The site on this bacterial NERD domain-containing protein posed a problem of mixed chemistry. Its helices, strands and loops placed greasy and aromatic side chains beside charged ones, so a binder had to cover nonpolar surface while accommodating groups that prefer water or an opposite charge. All structures and outcomes described here were computed from models of the interface, and none was measured.

Target sequence: MSELFKRDELKFKGRARQINSFLGLIRRRNITPTDIDGIIDYHGKAFIILEGKYGDAELPKGQKIALENLANAILESKRQVVVIIFRHHVHDINNDIIVSEQIVSDIYYKKKWETITAQKNVIEVIQMFENYCDMNNFKI

Starting binder, an 82-residue minibinder: MSERERLRRRREELEDRVDFYGFIGQVNLEESEEERETFRKARELQKKIRANPSNDEEFLDEIERELEELVREIEELERRQR

The binder met the site mainly through its first helix, with a few contacts from the second and third. Every swap was made in the binder, and each trial was built on and compared with the best design so far, the incumbent.

## Trial 1: Glu12Asp and Glu31Asp

Glu12, in the first helix, formed a salt bridge with target Lys78, while the loop residue Glu31 had no lasting contact. The variant showed essentially unchanged predicted binding, and the starting design remained the incumbent. Asp12 kept the bridge, suggesting that a shorter acid could still reach the flexible lysine, and Asp31 stayed unengaged.

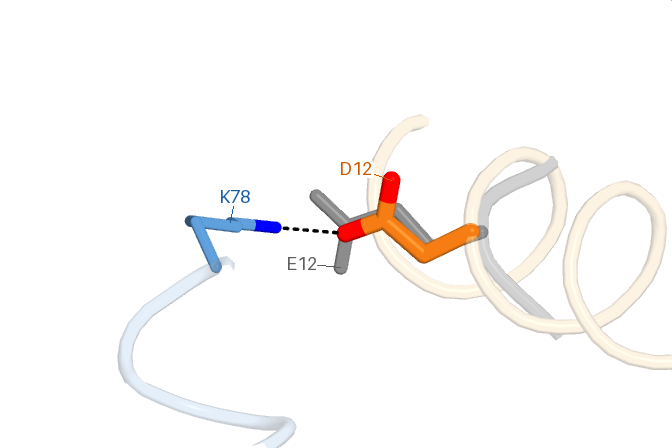
Glu12Asp beside target Lys78, with the old side chain gray, the new one orange and target residues blue. Each close-up shows one of several predicted models, with close polar atoms joined by dashes; some don't hold up in repeat predictions, and the text doesn't count them.

## Trial 2: Asp19Pro and Arg50Asn

Asp19, in the first helix, made a salt bridge with target Lys110 and a backbone hydrogen bond involving target Tyr132. Arg50, in the second helix, grazed target Asn136. Relative to the incumbent, the pair weakened the predicted association. Pro19 still rested against Lys110 but lost both polar interactions, and Asn50 remained marginal. Proline lacks both a charge and the amide hydrogen a helix needs, making it the likelier cause.

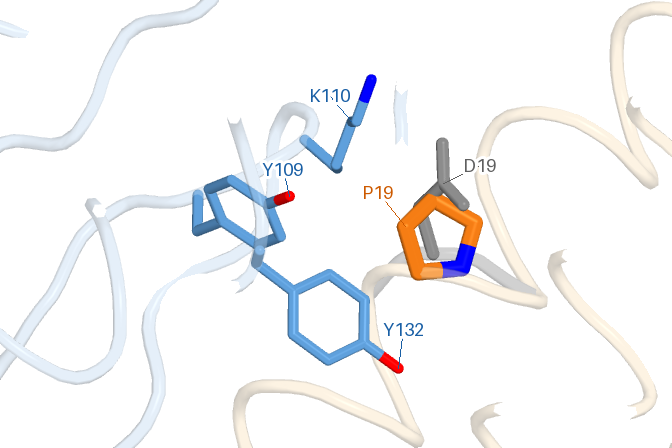
Asp19Pro with target Tyr109, Lys110 and Tyr132.

## Trial 3: Asn28Arg, Arg43Phe and Ile49Phe

Asn28, at the end of the first helix, hydrogen-bonded to the target backbone at Thr115, Thr117 and Ala118. In the second helix, Arg43 lay against target Met135 and Ile49 had no regular partner. Together the swaps seemed to diminish predicted affinity sharply. No reliable binding arrangement emerged. Arginine may have crowded the target loop, or the phenylalanines may have disturbed the binder's fold.

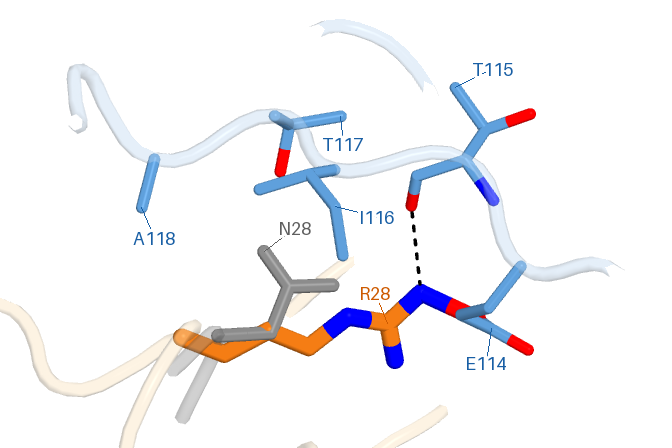
Asn28Arg with the target stretch from Glu114 to Ala118.

## Trial 4: Phe20Tyr and Asn28Met

Phe20, in the first helix, lay across target Tyr109, Lys112 and Glu114, while Asn28 held its hydrogen bonds to the target backbone. The variant showed reduced binding in the prediction. Tyr20 gained a hydrogen bond to Glu114 but traded Tyr109 for Lys110, and Met28 kept only its packing against target Ile116. Binder Asp19 also lost its bond to Tyr132. These changes came together, so neither swap could be singled out.

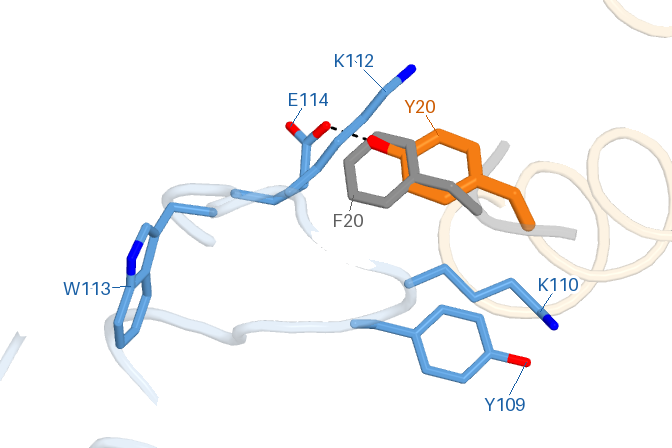
Phe20Tyr with target Tyr109, Lys110, Lys112, Trp113 and Glu114.

## Trial 5: Tyr21Lys, Phe23Gln and Glu31Asp

In the first helix, Tyr21 brushed target Lys112, and Phe23 nestled among target Ile107, Tyr109, Met128, Phe129 and Tyr132. Glu31 had no stable partner. Against the incumbent, these swaps greatly weakened the modelled association. The complex could not be placed with confidence. A polar glutamine in that hydrophobic pocket was the leading suspect, though Lys21 may also have repelled Lys112.

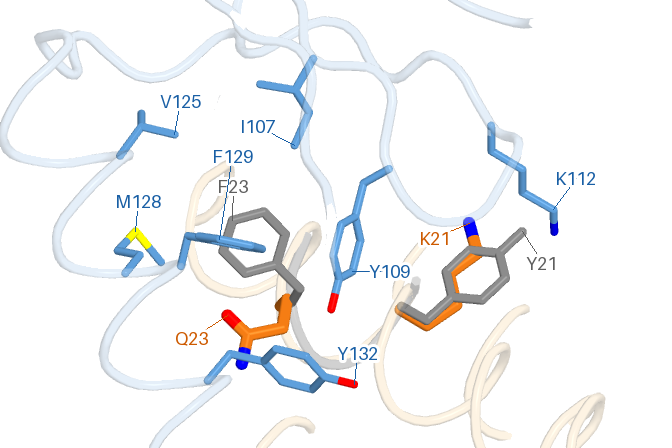
Phe23Gln and Tyr21Lys with target Ile107, Tyr109, Lys112, Met128, Phe129 and Tyr132.

## Trial 6: Tyr21Phe and Arg50Glu

Both original residues were peripheral, Tyr21 skimming target Lys112 and Arg50 skimming target Asn136. The swaps seemed to diminish computed affinity. Phe21 made no sustained contact, and Glu50 still only grazed Asn136. Such small contact changes did not explain the result.

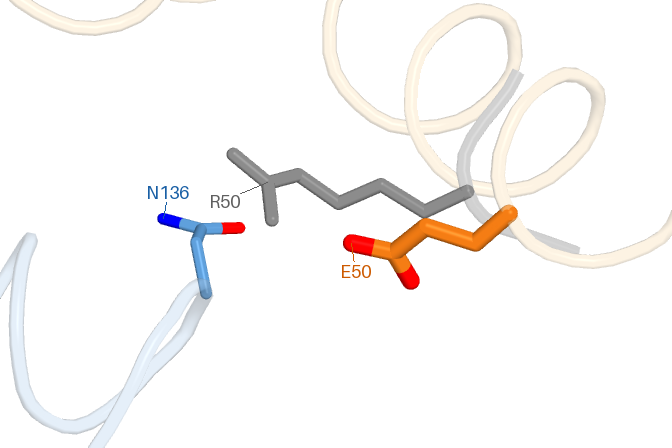
Arg50Glu near target Asn136.

## Trial 7: Glu30Leu and Glu78Lys

Glu30, in the loop after the first helix, had no persistent contact. Binder Glu78, in the third helix, sat close to the like-charged target Glu114. The variant showed improved predicted binding and became the incumbent. Binder Lys78 formed a salt bridge with Glu114, and binder Asn28 gained a hydrogen bond to the same residue. Turning repulsion into attraction was the probable reason, although Leu30, still off the interface, was not tested separately.

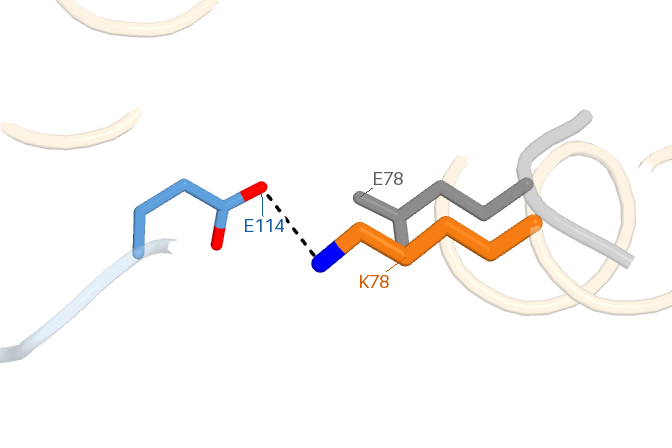
Binder Glu78Lys beside target Glu114.

## Trial 8: Phe23Asn and Gln26Pro

Phe23 filled the target's hydrophobic pocket, and Gln26, a helical turn later, lightly touched target Met128, Tyr132 and Met135. Relative to the incumbent, the pair severely weakened the predicted association. No dependable model of the complex resulted. Asparagine was probably too small and polar for the pocket, and proline could have distorted the helix that presented it.

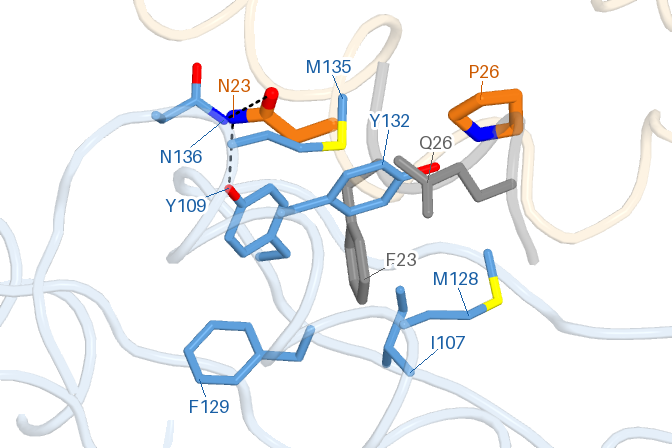
Phe23Asn and Gln26Pro with target Ile107, Tyr109, Met128, Phe129, Tyr132 and Met135.

## Trial 9: Gln26Phe and Val27His

Gln26 made only glancing contacts, whereas its neighbor Val27 sat snugly against target Ile107, Ile116 and Met128. These swaps seemed to lower the expected affinity. Phe26 found no steady partner, and His27 retained only Ile116. A larger, more polar ring apparently fitted this greasy patch less well than a compact valine.

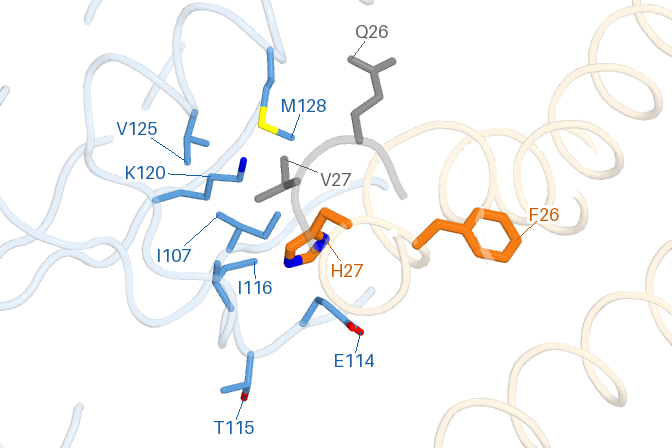
Val27His and Gln26Phe with target Ile107, Ile116, Val125 and Met128.

## Trial 10: Glu12Tyr, Phe20Gly and Val27Trp

Glu12 paired with target Lys78, Phe20 covered the target strand around Lys112, and Val27 occupied the patch by target Ile116. The variant showed greatly reduced predicted binding. Its position on the target was uncertain. Glycine removed packing and tends to loosen helices, while tryptophan may have overfilled the space at position 27, but their effects could not be separated from that of Tyr12.

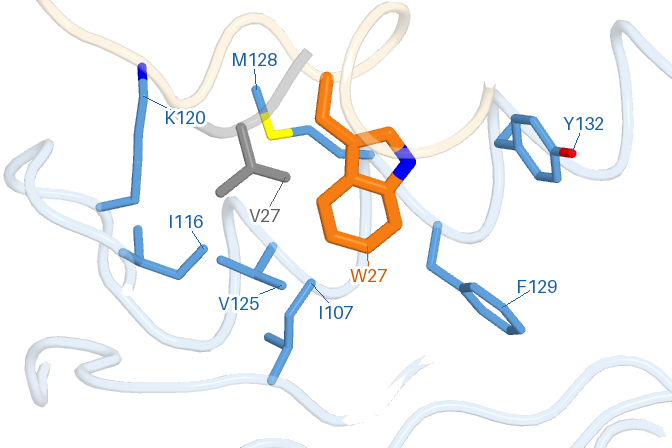
Val27Trp with target Ile107, Ile116, Val125, Met128 and Phe129.

## Trial 11: Arg9Glu and Glu12Arg

Arg9, early in the first helix, had no regular contact, and Glu12 bridged to target Lys78. The two charge reversals did not appreciably alter the modelled association, and the incumbent stayed. Arg12 now faced a like charge, while Glu9 remained unengaged. The original bridge was perhaps worth little, as is common for exposed ion pairs, or new contacts from binder Arg43 and Arg50 around target Asn136 compensated.

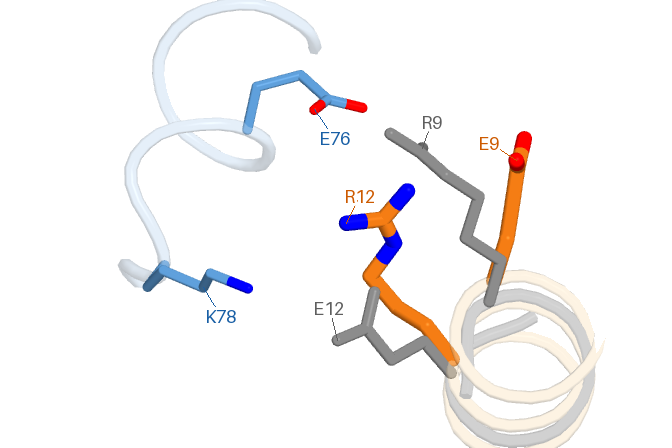
Glu12Arg and Arg9Glu near target Glu76 and Lys78.

## Trial 12: Glu12Asp and Phe23Met

Glu12 again started from its bridge to target Lys78, and Phe23 from the hydrophobic pocket. The pair seemed to diminish predicted affinity. Asp12 preserved the bridge, but Met23 touched only target Tyr109 and Tyr132, losing Ile107, Met128 and Phe129. Since Asp12 had been tolerated in trial 1, methionine was the likely cause: though nonpolar, it lacked the broad ring that had spanned the pocket.

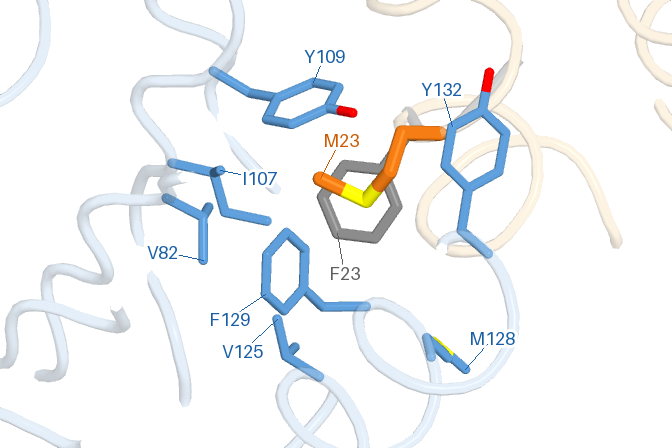
Phe23Met with target Ile107, Tyr109, Met128, Phe129 and Tyr132.

## Trial 13: Asn28Ile and Glu31Asn

Asn28 hydrogen-bonded to target Glu114, Thr115 and Thr117 and leaned on Ile116, while Glu31 grazed target Ala118. The variant showed about the same computed binding, leaving the incumbent in place. Ile28 exchanged those bonds for packing against Glu114, Asn31 stayed marginal, and binder Gln26 gained contact with target Met128. The asparagine's bonds thus appeared replaceable, so their loss alone was a doubtful explanation for trials 3 and 4.

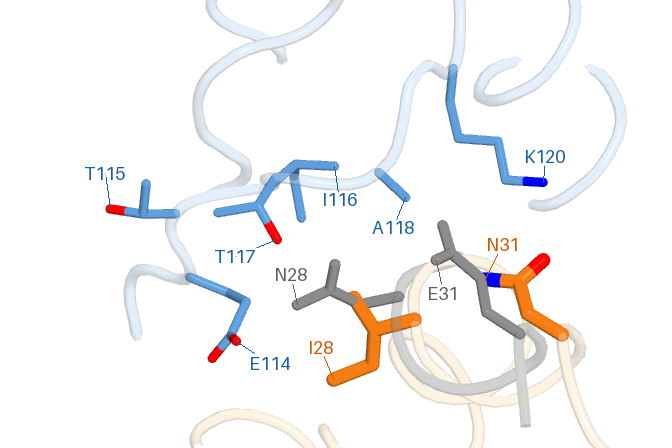
Asn28Ile and Glu31Asn with target Glu114, Thr115, Ile116, Thr117 and Ala118.

## Trial 14: Gly22Val and Ile24Ala

In the first helix, Gly22 scarcely reached target Tyr132, and Ile24 pressed against target Ile107 and Glu114. Relative to the incumbent, the pair strengthened the predicted association and was carried forward. Val22 packed against Tyr132, Ala24 kept only Glu114, and binder Phe20 gained target Trp113, though some contacts elsewhere were lost. Filling the gap beside Tyr132, replacing a flexible glycine and trimming position 24 may each have helped seat the helix.

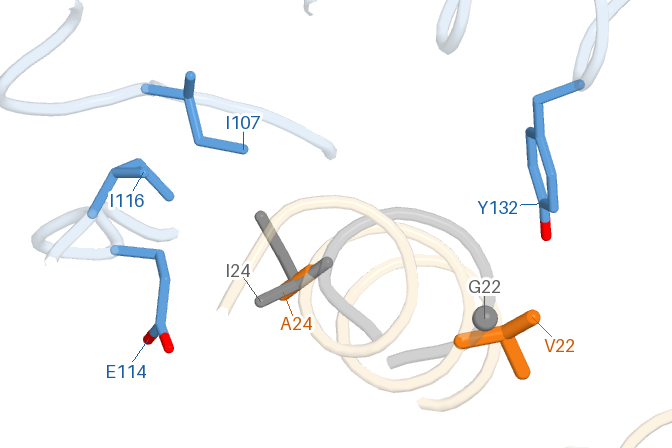
Ile24Ala and Gly22Val with target Ile107, Glu114, Ile116 and Tyr132.

## Trial 15: Ala24Lys and Lys78Thr

Both binder residues met target Glu114, Ala24 through packing and Lys78 through a salt bridge. The swaps seemed to diminish modelled affinity greatly. Lys24 formed its own bridge to Glu114, but Thr78 lost touch with the target and binder Phe20 lost target Tyr109. The two bridges were apparently not interchangeable, perhaps because a long, charged side chain at position 24 unsettled the packing nearby.

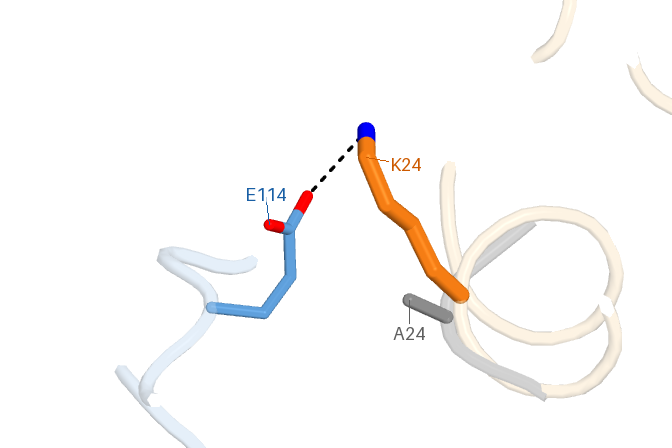
Ala24Lys beside target Glu114.

## Trial 16: Asp19Phe and Leu29Phe

Asp19 formed a salt bridge with target Lys110 and a hydrogen bond with target Tyr132, while the loop residue Leu29 rested on target Ala118. The variant showed reduced predicted binding. Phe19 gave up both polar interactions to lie against target Phe138, and Phe29 merely brushed target Glu114. As in trial 2, losing the acid at position 19 was a plausible cause, though again it was not isolated.

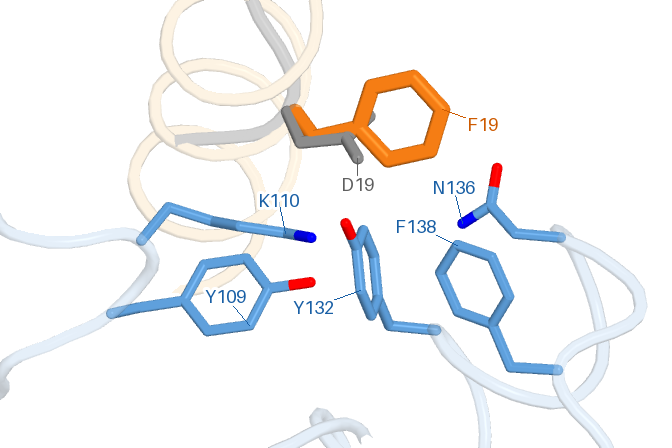
Asp19Phe with target Tyr109, Lys110, Tyr132 and Phe138.

## Trial 17: Arg17Glu, Phe20His and Arg43Val

Arg17, in the first helix, had no steady partner, nor by now did Arg43. Phe20 lay across target Tyr109, Lys112, Trp113 and Glu114. Together the swaps strengthened the computed association, producing a new incumbent. Glu17 formed a salt bridge with Lys112, His20 kept Lys112 and hydrogen-bonded to the Tyr109 backbone, and Val43 stayed clear. An acid beside the lysine and a smaller ring able to bond to the strand could both have contributed.

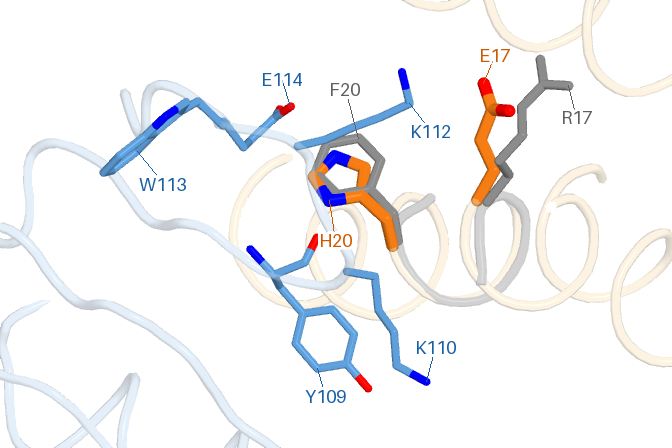
Phe20His and Arg17Glu with target Tyr109, Lys110, Lys112, Trp113 and Glu114.

## Trial 18: Asp16Glu, Glu17Gln and Phe23Arg

Along the first helix, Asp16 paired with target Lys110, Glu17 paired with target Lys112, and Phe23 sat in its pocket. The swaps seemed to diminish predicted affinity drastically. No trustworthy arrangement of the complex was found. Placing a charged arginine among nonpolar residues was probably the main cost, with the loss of the charge at position 17 possibly adding to it.

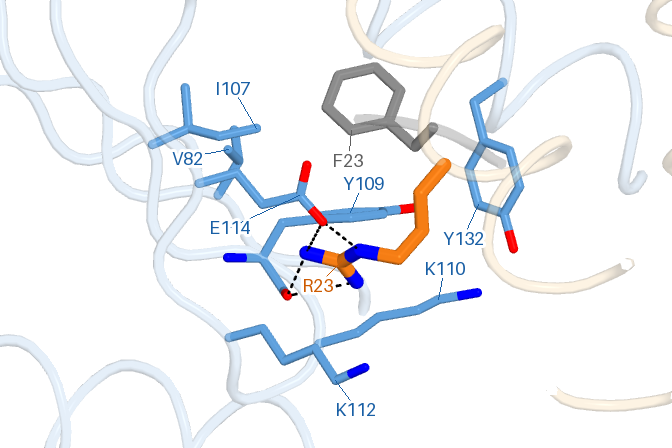
Phe23Arg with target Val82, Ile107, Tyr109 and Tyr132.

## The overall best design

The best design came from trial 17. It had a confidently modelled interface and far better predicted binding than the start, and it carried Glu30Leu and Glu78Lys from trial 7, Gly22Val and Ile24Ala from trial 14, and Arg17Glu, Phe20His and Arg43Val from trial 17.

Final binder sequence: MSERERLRRRREELEDEVDHYVFAGQVNLLESEEERETFRKAVELQKKIRANPSNDEEFLDEIERELEELVREIEELKRRQR

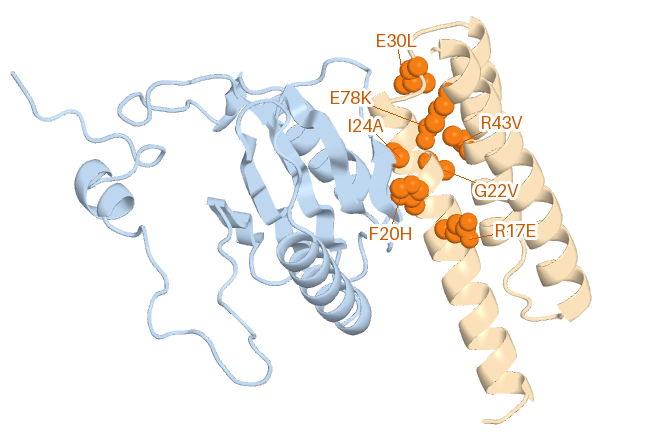
The final complex, with the target pale blue, the binder pale orange and side chains that differ from the start shown as orange spheres.

## What the target wants

The predictions favored a first helix with a nonpolar center. Binder Phe23 filled the pocket of target Ile107, Tyr109, Met128, Phe129 and Tyr132, and every variant replacing it fared worse. Compact side chains suited its surroundings: Val27 against target Ile116 and Met128, Val22 against Tyr132, and Ala24 against Glu114.

Around that center, the predictions favored complementary charges: binder acids at 16 and 19 for target Lys110, an acid at 17 for Lys112, and a lysine at binder position 78 for Glu114. Histidine at 20 offered a hydrogen bond to the target strand. Binder position 12 tolerated either charge, and 28 accepted asparagine or isoleucine.

Because the swaps came in groups, these preferences remain inferences. The models argued against polar or charged residues at binder position 23, bulky rings at 27, proline or added glycine in the first helix, removing the acid at 19, and moving the lysine from 78 to 24.